The target is the small (regulatory) subunit of acetolactate synthase isozyme II from Hahella.

Target sequence: MNAKPHPQTIFECKISSQPGALERVMRVVRVRGFQVEDLRLQRLPDGYEAQLTVSGSRPPETLLRQLQKLLDVKGLKALNQPTQTSTPELACA

Starting antibody Fv, with heavy (HC) and light (LC) chains each numbered sequentially: VH: QVQLVQSGAEVKKPGSSVKVSCKASGGTLIDSNIHWVRQAPGQGLEWMGIILPKLGIPYYNQRFKGRVTITADESTSTAYMELSSLRSEDTAVYYCAREELESPESKSMDVWGQGTLVTVSS VL: DIVMTQTPLSLSVTPGQPASISCRSSQSLVYEDEVRDLHWYLQKPGQSPQLLIYEVSNRESGVPDRFSGSGSGTDFTLKISRVEAEDVGVYYCMQDKDSPITFGQGTKLEIK

This is the structural model for those sequences.
């Protein structure tokens, strides 16, 4: 049973219409050790506009670097910015 | 051909800060991620952190927690690394290194700056 | 952190002879049967490091074909089939599978 929620990273990007493009994005997320918590897609004439919420115990640096290198991915933006300067405050809801 | 040109050597006192610059020549930083790696005299390479200029996000090696700040100024194609609360153990050559984003090949740190010697002494 | 351990730490080689450098990671670098996150750098005397091999076995542009990389899991090898005087320097393996990025301790190659 999870004792603490893992930090979440929210990012958005445009995903091309090439065969397998969405699957390649999702594979990178999984391979880098993150779970998808939410995925919002809007179909475009030539692909998708996507917003992903992912969770994991690790900094998302390797995930973001690998997403940046996919030819299928354009306009990658992070909607929250993790920090390594202090211990996160524990929040109970 | 992109080249990374770093600021010159510095001598600092313990407890002070240093800010090293890394300017891209023959290209821009927006198409690259910039790593910072240091090397103490006679020692190996130690990764300090990275900035993803297109996203505006730095990530740091936790070993330097709270002491390192990495930034980028896209208008001048220059990245910066600032290390605070300097100690004698921080005496090292500090390198910036590029990671190219517009390539189908997955390369890390394929172009390196010339290095900046920072000496911390009383 | 993933610890990268190189052996040997120093290597003295007669010109024209082969050399082999081992790099072992403290954790597997395999994700679903793929290994991409192991790279080799050479730092020649008085110079900055330079990329030599990326993604285990791919030579960077301009690197002679006498250099080759191999391995998987936790065990990786850089081989030089015929050492030349220009190969002198310190060789580092590096992993970027997980943050922080880490390097091996380095292997100093000298000419005998």

Every structure and binding effect described here is predicted by computation, not measured.

The first mutant combines HC Leu55His with LC Asp96Asn, Ser99Gly and Ile101Pro. In the starting design, our baseline, HC Leu55 rests against target Leu64 and Leu76. LC Asp96 forms a salt bridge with target Arg65, LC Ser99 hydrogen-bonds to target Glu61, and LC Ile101 grazes both. Under these mutations, predicted affinity drops sharply. No reliable bound structure emerges, so the cause is uncertain, though neutralizing an arginine's partner and making a hydrophobic contact polar could both hurt.

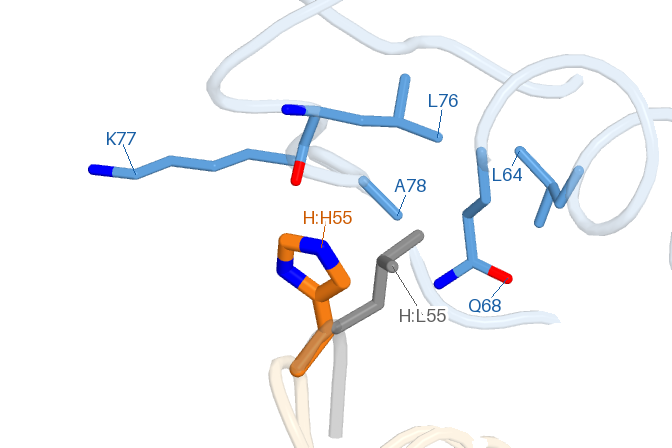
HC Leu55His overlaid on the baseline pose, with the old side chain gray, the new one orange, and target residues including Leu64 and Leu76 blue. Dashes in these pictures mark polar contacts in a single prediction; the description keeps to bonds found in a majority of the models.

Next come HC Ile50Lys and LC Glu32Tyr. The isoleucine lies against target Glu61 and Arg65, while the glutamate pairs with target Arg30 and touches Val31. Versus the baseline, this mutant is predicted to be a far weaker binder, and it cannot be placed confidently on the target. Charge may be the trouble, since a lysine arrives near one arginine as an acid leaves another.

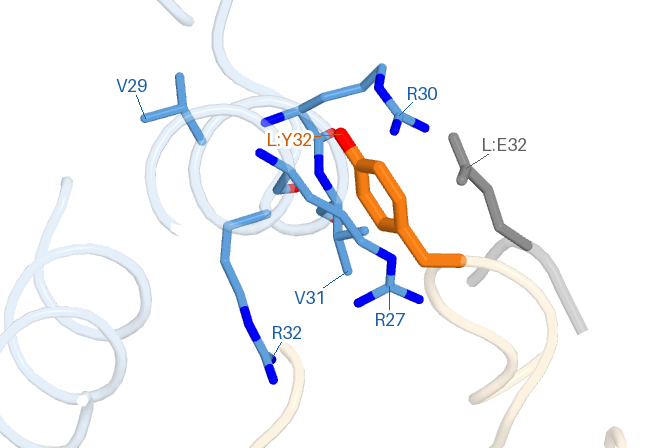
LC Glu32Tyr overlaid on the baseline pose, near target Arg27, Arg30 and Val31.

LC Tyr31Gln and Ser99Val replace a ring that leans on target Val31 and Arg32 and a hydroxyl that bonds to target Glu61. Modeled together, they appear to impair binding severely. There is no trustworthy pose to inspect, but glutamine offers less hydrophobic surface than tyrosine, and valine's side chain cannot hydrogen-bond.

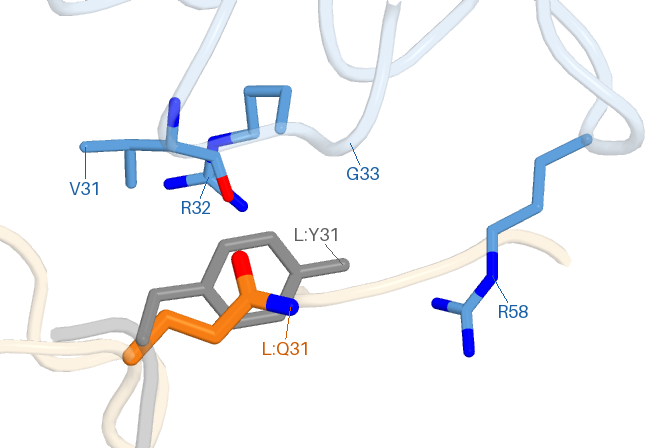
LC Tyr31Gln with target Val31, Arg32 and Arg58.

LC Val35Asp changes a residue with no lasting target contact, while LC Asp98Leu changes one salt-bridged to target Arg58. With this pair, the model suggests, the antibody may well bind more avidly, and the mutant becomes the baseline. LC Leu98 settles against target Arg32 and Arg58, the backbone of LC Asp96 and Lys97 bonds to target Arg32, and HC His35 meets target Arg65. Leucine plausibly suits the arginines' hydrocarbon stems. LC Asp35 makes no steady contact, though its charge could help near this basic surface.

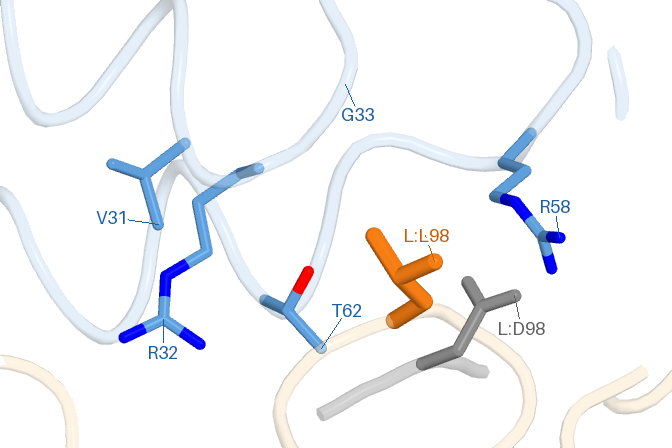
LC Asp98Leu with target Arg32, Arg58 and Thr62.

LC Tyr31Glu is then paired with the reversal LC Leu98Asp. The tyrosine now contacts target Arg30 and Val31, with hydrogen bonds to Arg27 and Arg30, and the leucine touches target Arg32 and Arg58. Compared with the baseline, the mutant's computed binding is worse. LC Glu31 keeps only target Val31, and LC Asp98 regains its bridge to target Arg58 but leaves Arg32. The backbone bond between LC Asp96 and target Arg32 also goes. Packing may be worth more here than added charge.

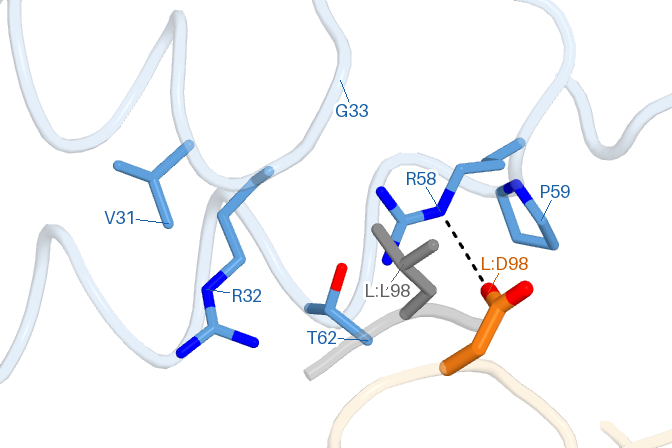
LC Leu98Asp with target Arg32, Arg58 and Thr62.

Another mutant joins HC Pro58Thr to LC Tyr31Leu, Glu32Asp and Ile101His. The proline has no steady target contact. The tyrosine lies on target Arg30 and Val31, the glutamate bridges target Arg27 and Arg30, and the isoleucine only brushes target Glu61 and Arg65. Under this set, predicted affinity goes up, and all four mutations carry forward.

LC His101 now touches and hydrogen-bonds to target Glu61. LC Leu31 covers target Val31 and Arg32, LC Asp32 keeps the salt bridges and adds target Val31, and HC Thr58 stays out of contact. A polar partner for target Glu61 is an appealing explanation, but the histidine's share is not isolated.

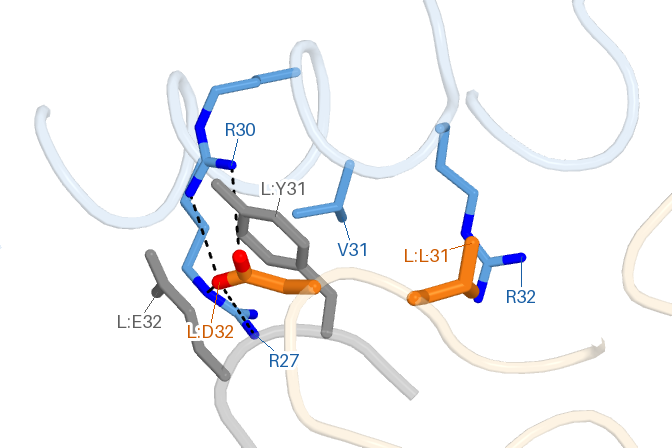
LC Tyr31Leu and Glu32Asp with target Arg27, Arg30, Val31 and Arg32.

HC Ser106Thr alters a serine hydrogen-bonded to target Gln66, and LC Leu98Gly removes a side chain resting on target Arg58. Versus the baseline, this is probably an equally good binder by prediction, and it is not adopted. The threonine just reaches target Lys69, and the glycine has no steady contact. Hydrogen bonds from HC Ser108 to target Arg65 and LC Ser99 to target Glu61 may compensate.

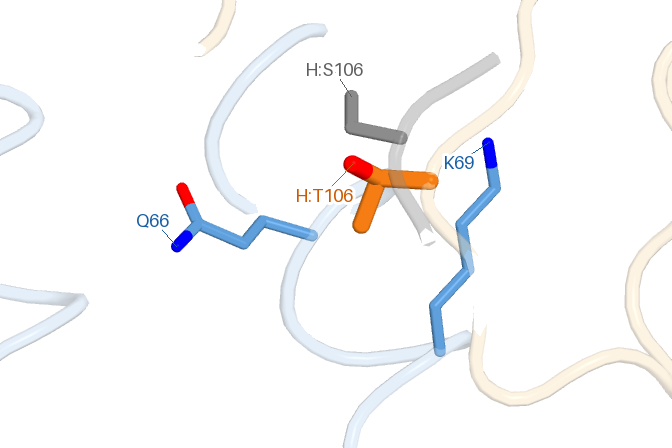
HC Ser106Thr with target Gln66 and Lys69.

HC Leu55Phe and Ser106Gln arrive with LC Arg36Tyr and Asp96Trp. On the target, the leucine contacts Leu64 and Leu76, the serine bonds to Gln66, and the aspartate pairs with Arg65. LC Arg36 has no steady partner. The modeled combination appears to impair binding. HC Phe55 extends to target Gln68, Lys77 and Ala78, and LC Trp96 spreads over target Arg32, Thr62 and Arg65. HC Gln106 touches target Gln66 without the hydrogen bond, and LC Tyr36 remains unengaged. The wider contact may not repay the lost salt bridge.

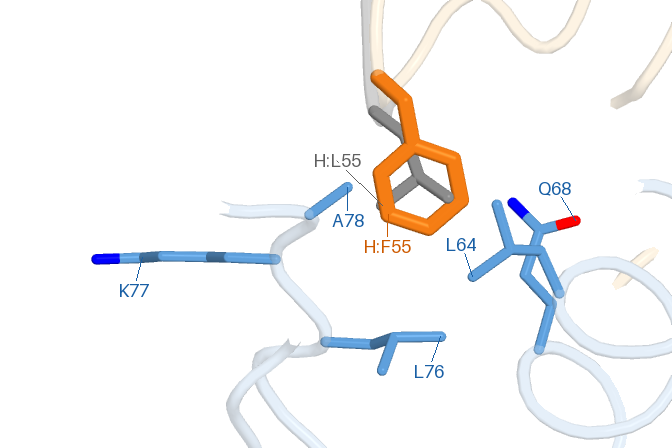
HC Leu55Phe with target Leu64, Gln68, Leu76, Lys77 and Ala78.

HC Ser106Tyr and LC His101Asn replace residues hydrogen-bonded to target Gln66 and Glu61, respectively. With these, the antibody is expected to bind less avidly. The tyrosine lies against target Gln66, the asparagine bonds to target Glu61 and Arg65, and further hydrogen bonds form elsewhere. The contacts do not readily explain the decline, although histidine's packing against target Glu61 is gone.

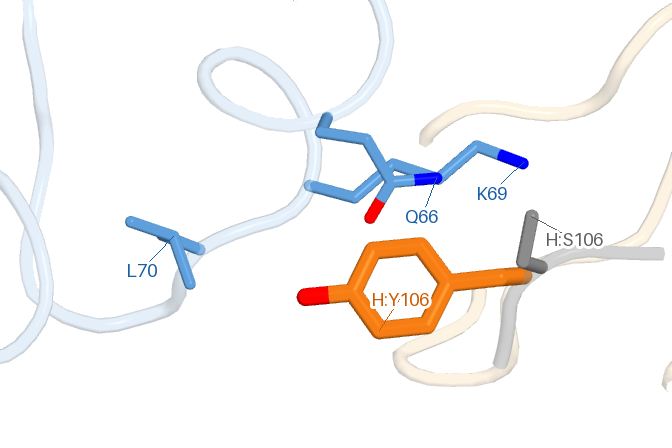
HC Ser106Tyr with target Gln66, Lys69 and Leu70.

Now take HC Ile50Asp and Leu55Met with LC Asp96Ser and Ser99Asn. The isoleucine sits against target Glu61 and Arg65, and the leucine against target Leu64 and Leu76. The aspartate bridges target Arg65, and the serine skims target Glu61. Judged against the baseline, predicted binding is far worse, with no dependable pose. Placing an acid near target Glu61 while taking one from Arg65 is a possible cause.

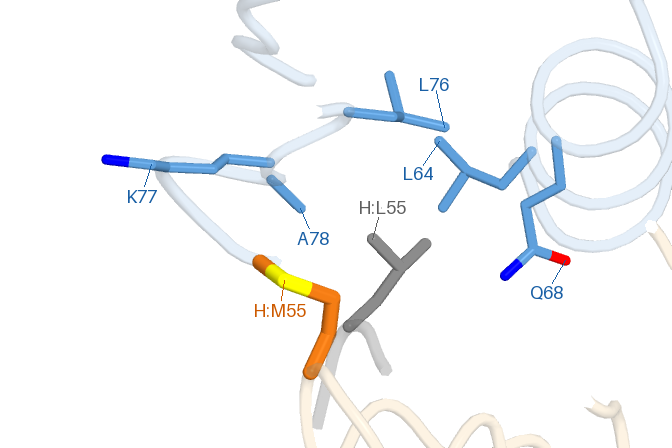
HC Leu55Met overlaid on the baseline pose, near target Leu64 and Leu76.

LC Leu98Asn changes the residue lying on target Arg58, and LC His101Ile returns a hydrogen-bond partner of target Glu61 to its original identity. Under these mutations, computed affinity goes down. The asparagine still contacts target Arg58, but the isoleucine loses target Glu61 and scarcely reaches Arg65. This adds to the case for histidine, though LC Asn98 could share the blame.

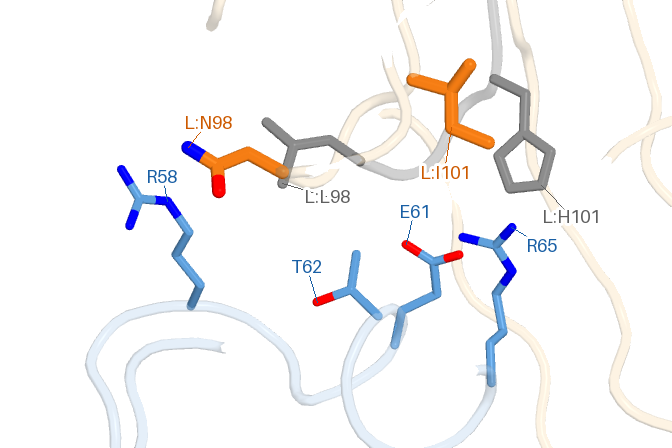
LC Leu98Asn and His101Ile with target Arg58, Glu61, Thr62 and Arg65.

LC Leu31Asp and Asp32Leu swap two neighbors. Beforehand, the leucine contacts target Val31 and Arg32, while the aspartate bridges target Arg27 and Arg30 and touches Val31. Versus the baseline, the modeled mutant is probably the weaker binder. LC Asp31 gains a salt bridge to target Arg32, but LC Leu32 only rests on target Arg27 and Val31. Net charge is unchanged, which suggests that the acid's placement matters.

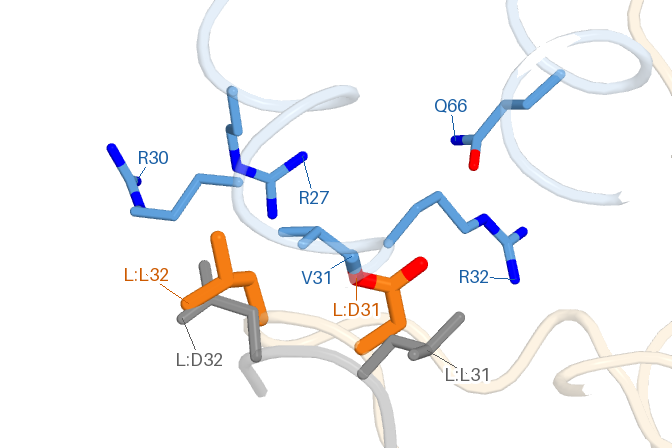
LC Leu31Asp and Asp32Leu with target Arg27, Arg30, Val31 and Arg32.

HC Tyr59Val is tried alongside LC Asp96Trp. The tyrosine spans target Pro59, Pro60 and Glu61, and the aspartate pairs with target Arg65. In the model, the pair appears to weaken binding. The valine misses target Pro60, while the tryptophan again covers target Arg32, Thr62 and Arg65 without offering a countercharge. Either loss could be responsible.

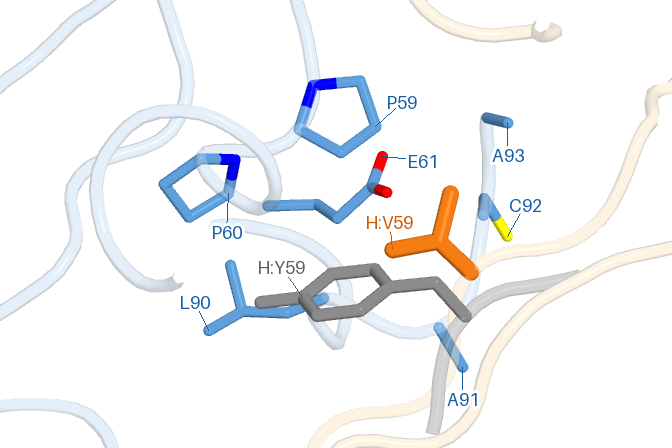
HC Tyr59Val with target Pro59, Pro60 and Glu61.

HC Ile57Thr and Ser106Asn change an isoleucine in glancing contact with target Leu64, Ala78 and Gln81, and the serine bonded to target Gln66. With both, the antibody may well bind more avidly, according to the prediction, and this becomes the baseline. HC Asn106 hydrogen-bonds to target Arg65, HC Thr57 lightly touches target Ala78 and Gln81, and LC Ser99 gains a backbone hydrogen bond with target Arg58. The new bonds may explain the gain, but neither mutation is tested alone.

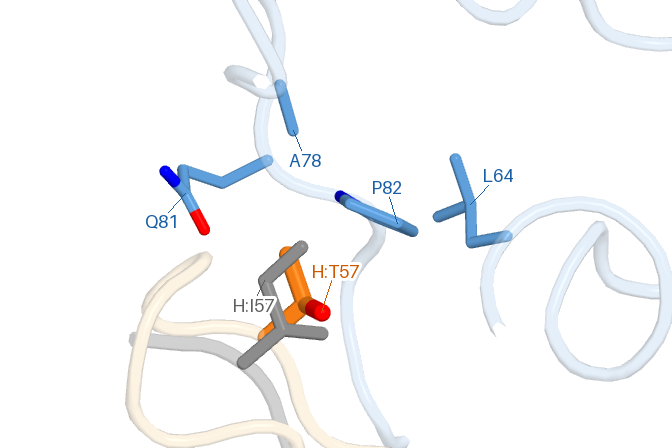
HC Ile57Thr with target Leu64, Ala78 and Gln81.

HC Asn106Trp replaces that new partner of target Arg65, and LC Asp37Glu lengthens an acid paired with target Arg32. Weighed against the baseline, predicted binding is about equivalent, so the baseline stays. The tryptophan lies across target Arg32, Arg65, Gln66 and Lys69, and the glutamate keeps its salt bridge. Broader packing and new hydrogen bonds elsewhere may offset losing both the asparagine's bond and a bridge from LC Asp33 to target Arg27.

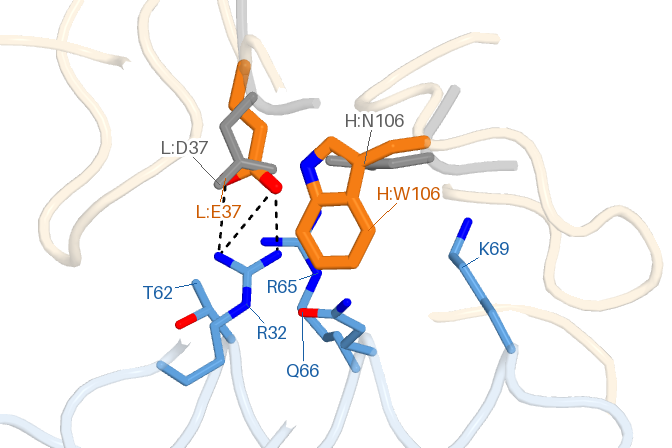
HC Asn106Trp and LC Asp37Glu with target Arg32, Arg65, Gln66 and Lys69.

LC Leu31Asp and Leu98Gly replace the leucines on target Val31 and Arg58, respectively. Under this pair, predicted affinity falls. Both new residues make only faint contact, and LC Ser99 trades its backbone bond with target Arg58 for a hydrogen bond to Glu61. Since the glycine was tolerated in an earlier baseline, LC Asp31 is the likelier culprit.

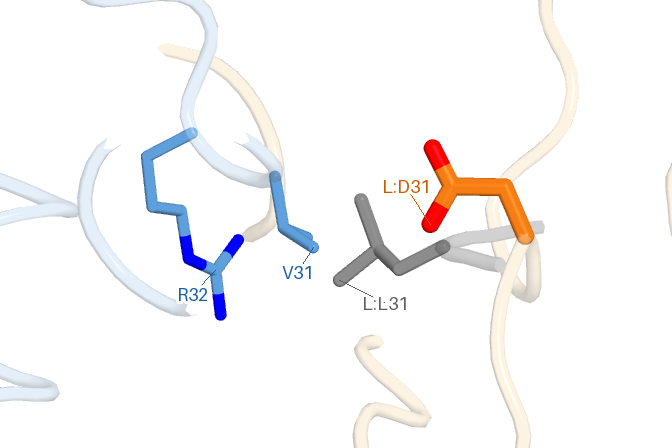
LC Leu31Asp with target Val31 and Arg32.

The best design overall carries HC Ile57Thr, Pro58Thr and Ser106Asn with LC Tyr31Leu, Glu32Asp, Val35Asp, Asp98Leu and Ile101His. It is predicted to bind far better than the start, through a confidently modeled interface.

Final sequence: VH: QVQLVQSGAEVKKPGSSVKVSCKASGGTLIDSNIHWVRQAPGQGLEWMGIILPKLGTTYYNQRFKGRVTITADESTSTAYMELSSLRSEDTAVYYCAREELESPENKSMDVWGQGTLVTVSS VL: DIVMTQTPLSLSVTPGQPASISCRSSQSLVLDDEDRDLHWYLQKPGQSPQLLIYEVSNRESGVPDRFSGSGSGTDFTLKISRVEAEDVGVYYCMQDKLSPHTFGQGTKLEIK

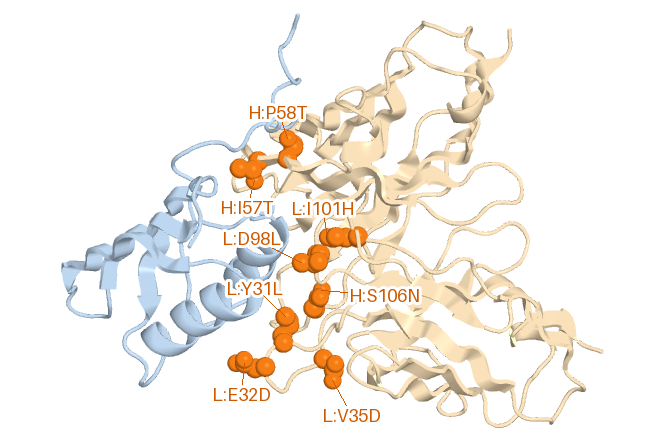
The final complex, with the target pale blue, the antibody pale orange, and side chains that differ from the start as orange spheres.

Against this arginine-rich surface, the predictions favor well-placed acids: LC Asp32, Asp33 and Glu34 around target Arg27 and Arg30, LC Asp37 at target Arg32, LC Asp96 at target Arg65, and HC Glu99 at target Arg65 and Lys69. Between the charges, they favor hydrophobic packing. LC Leu31 meets target Val31, HC Ile50 meets target Glu61 and Arg65, HC Leu55 meets target Leu64 and Leu76, and HC Tyr59 covers target Pro59 and Pro60. LC Leu98 suits target Arg58, though glycine can be tolerated.

The favored polar contacts include LC His101 with target Glu61 and HC Asn33 with target Gln68. HC 106 is more flexible, with asparagine bonding to target Arg65 in the best design and a tryptophan mutant faring similarly.

Because mutations always come in groups, the warnings are inferences. The predictions disfavor glutamine or an acid at LC 31, loss of the acid at LC 32 or 96, a charge at HC 50, and replacement of HC Leu55 or LC Ser99. Above all, they argue against giving up the salt bridge at LC 96 for a bigger side chain that touches more of the target.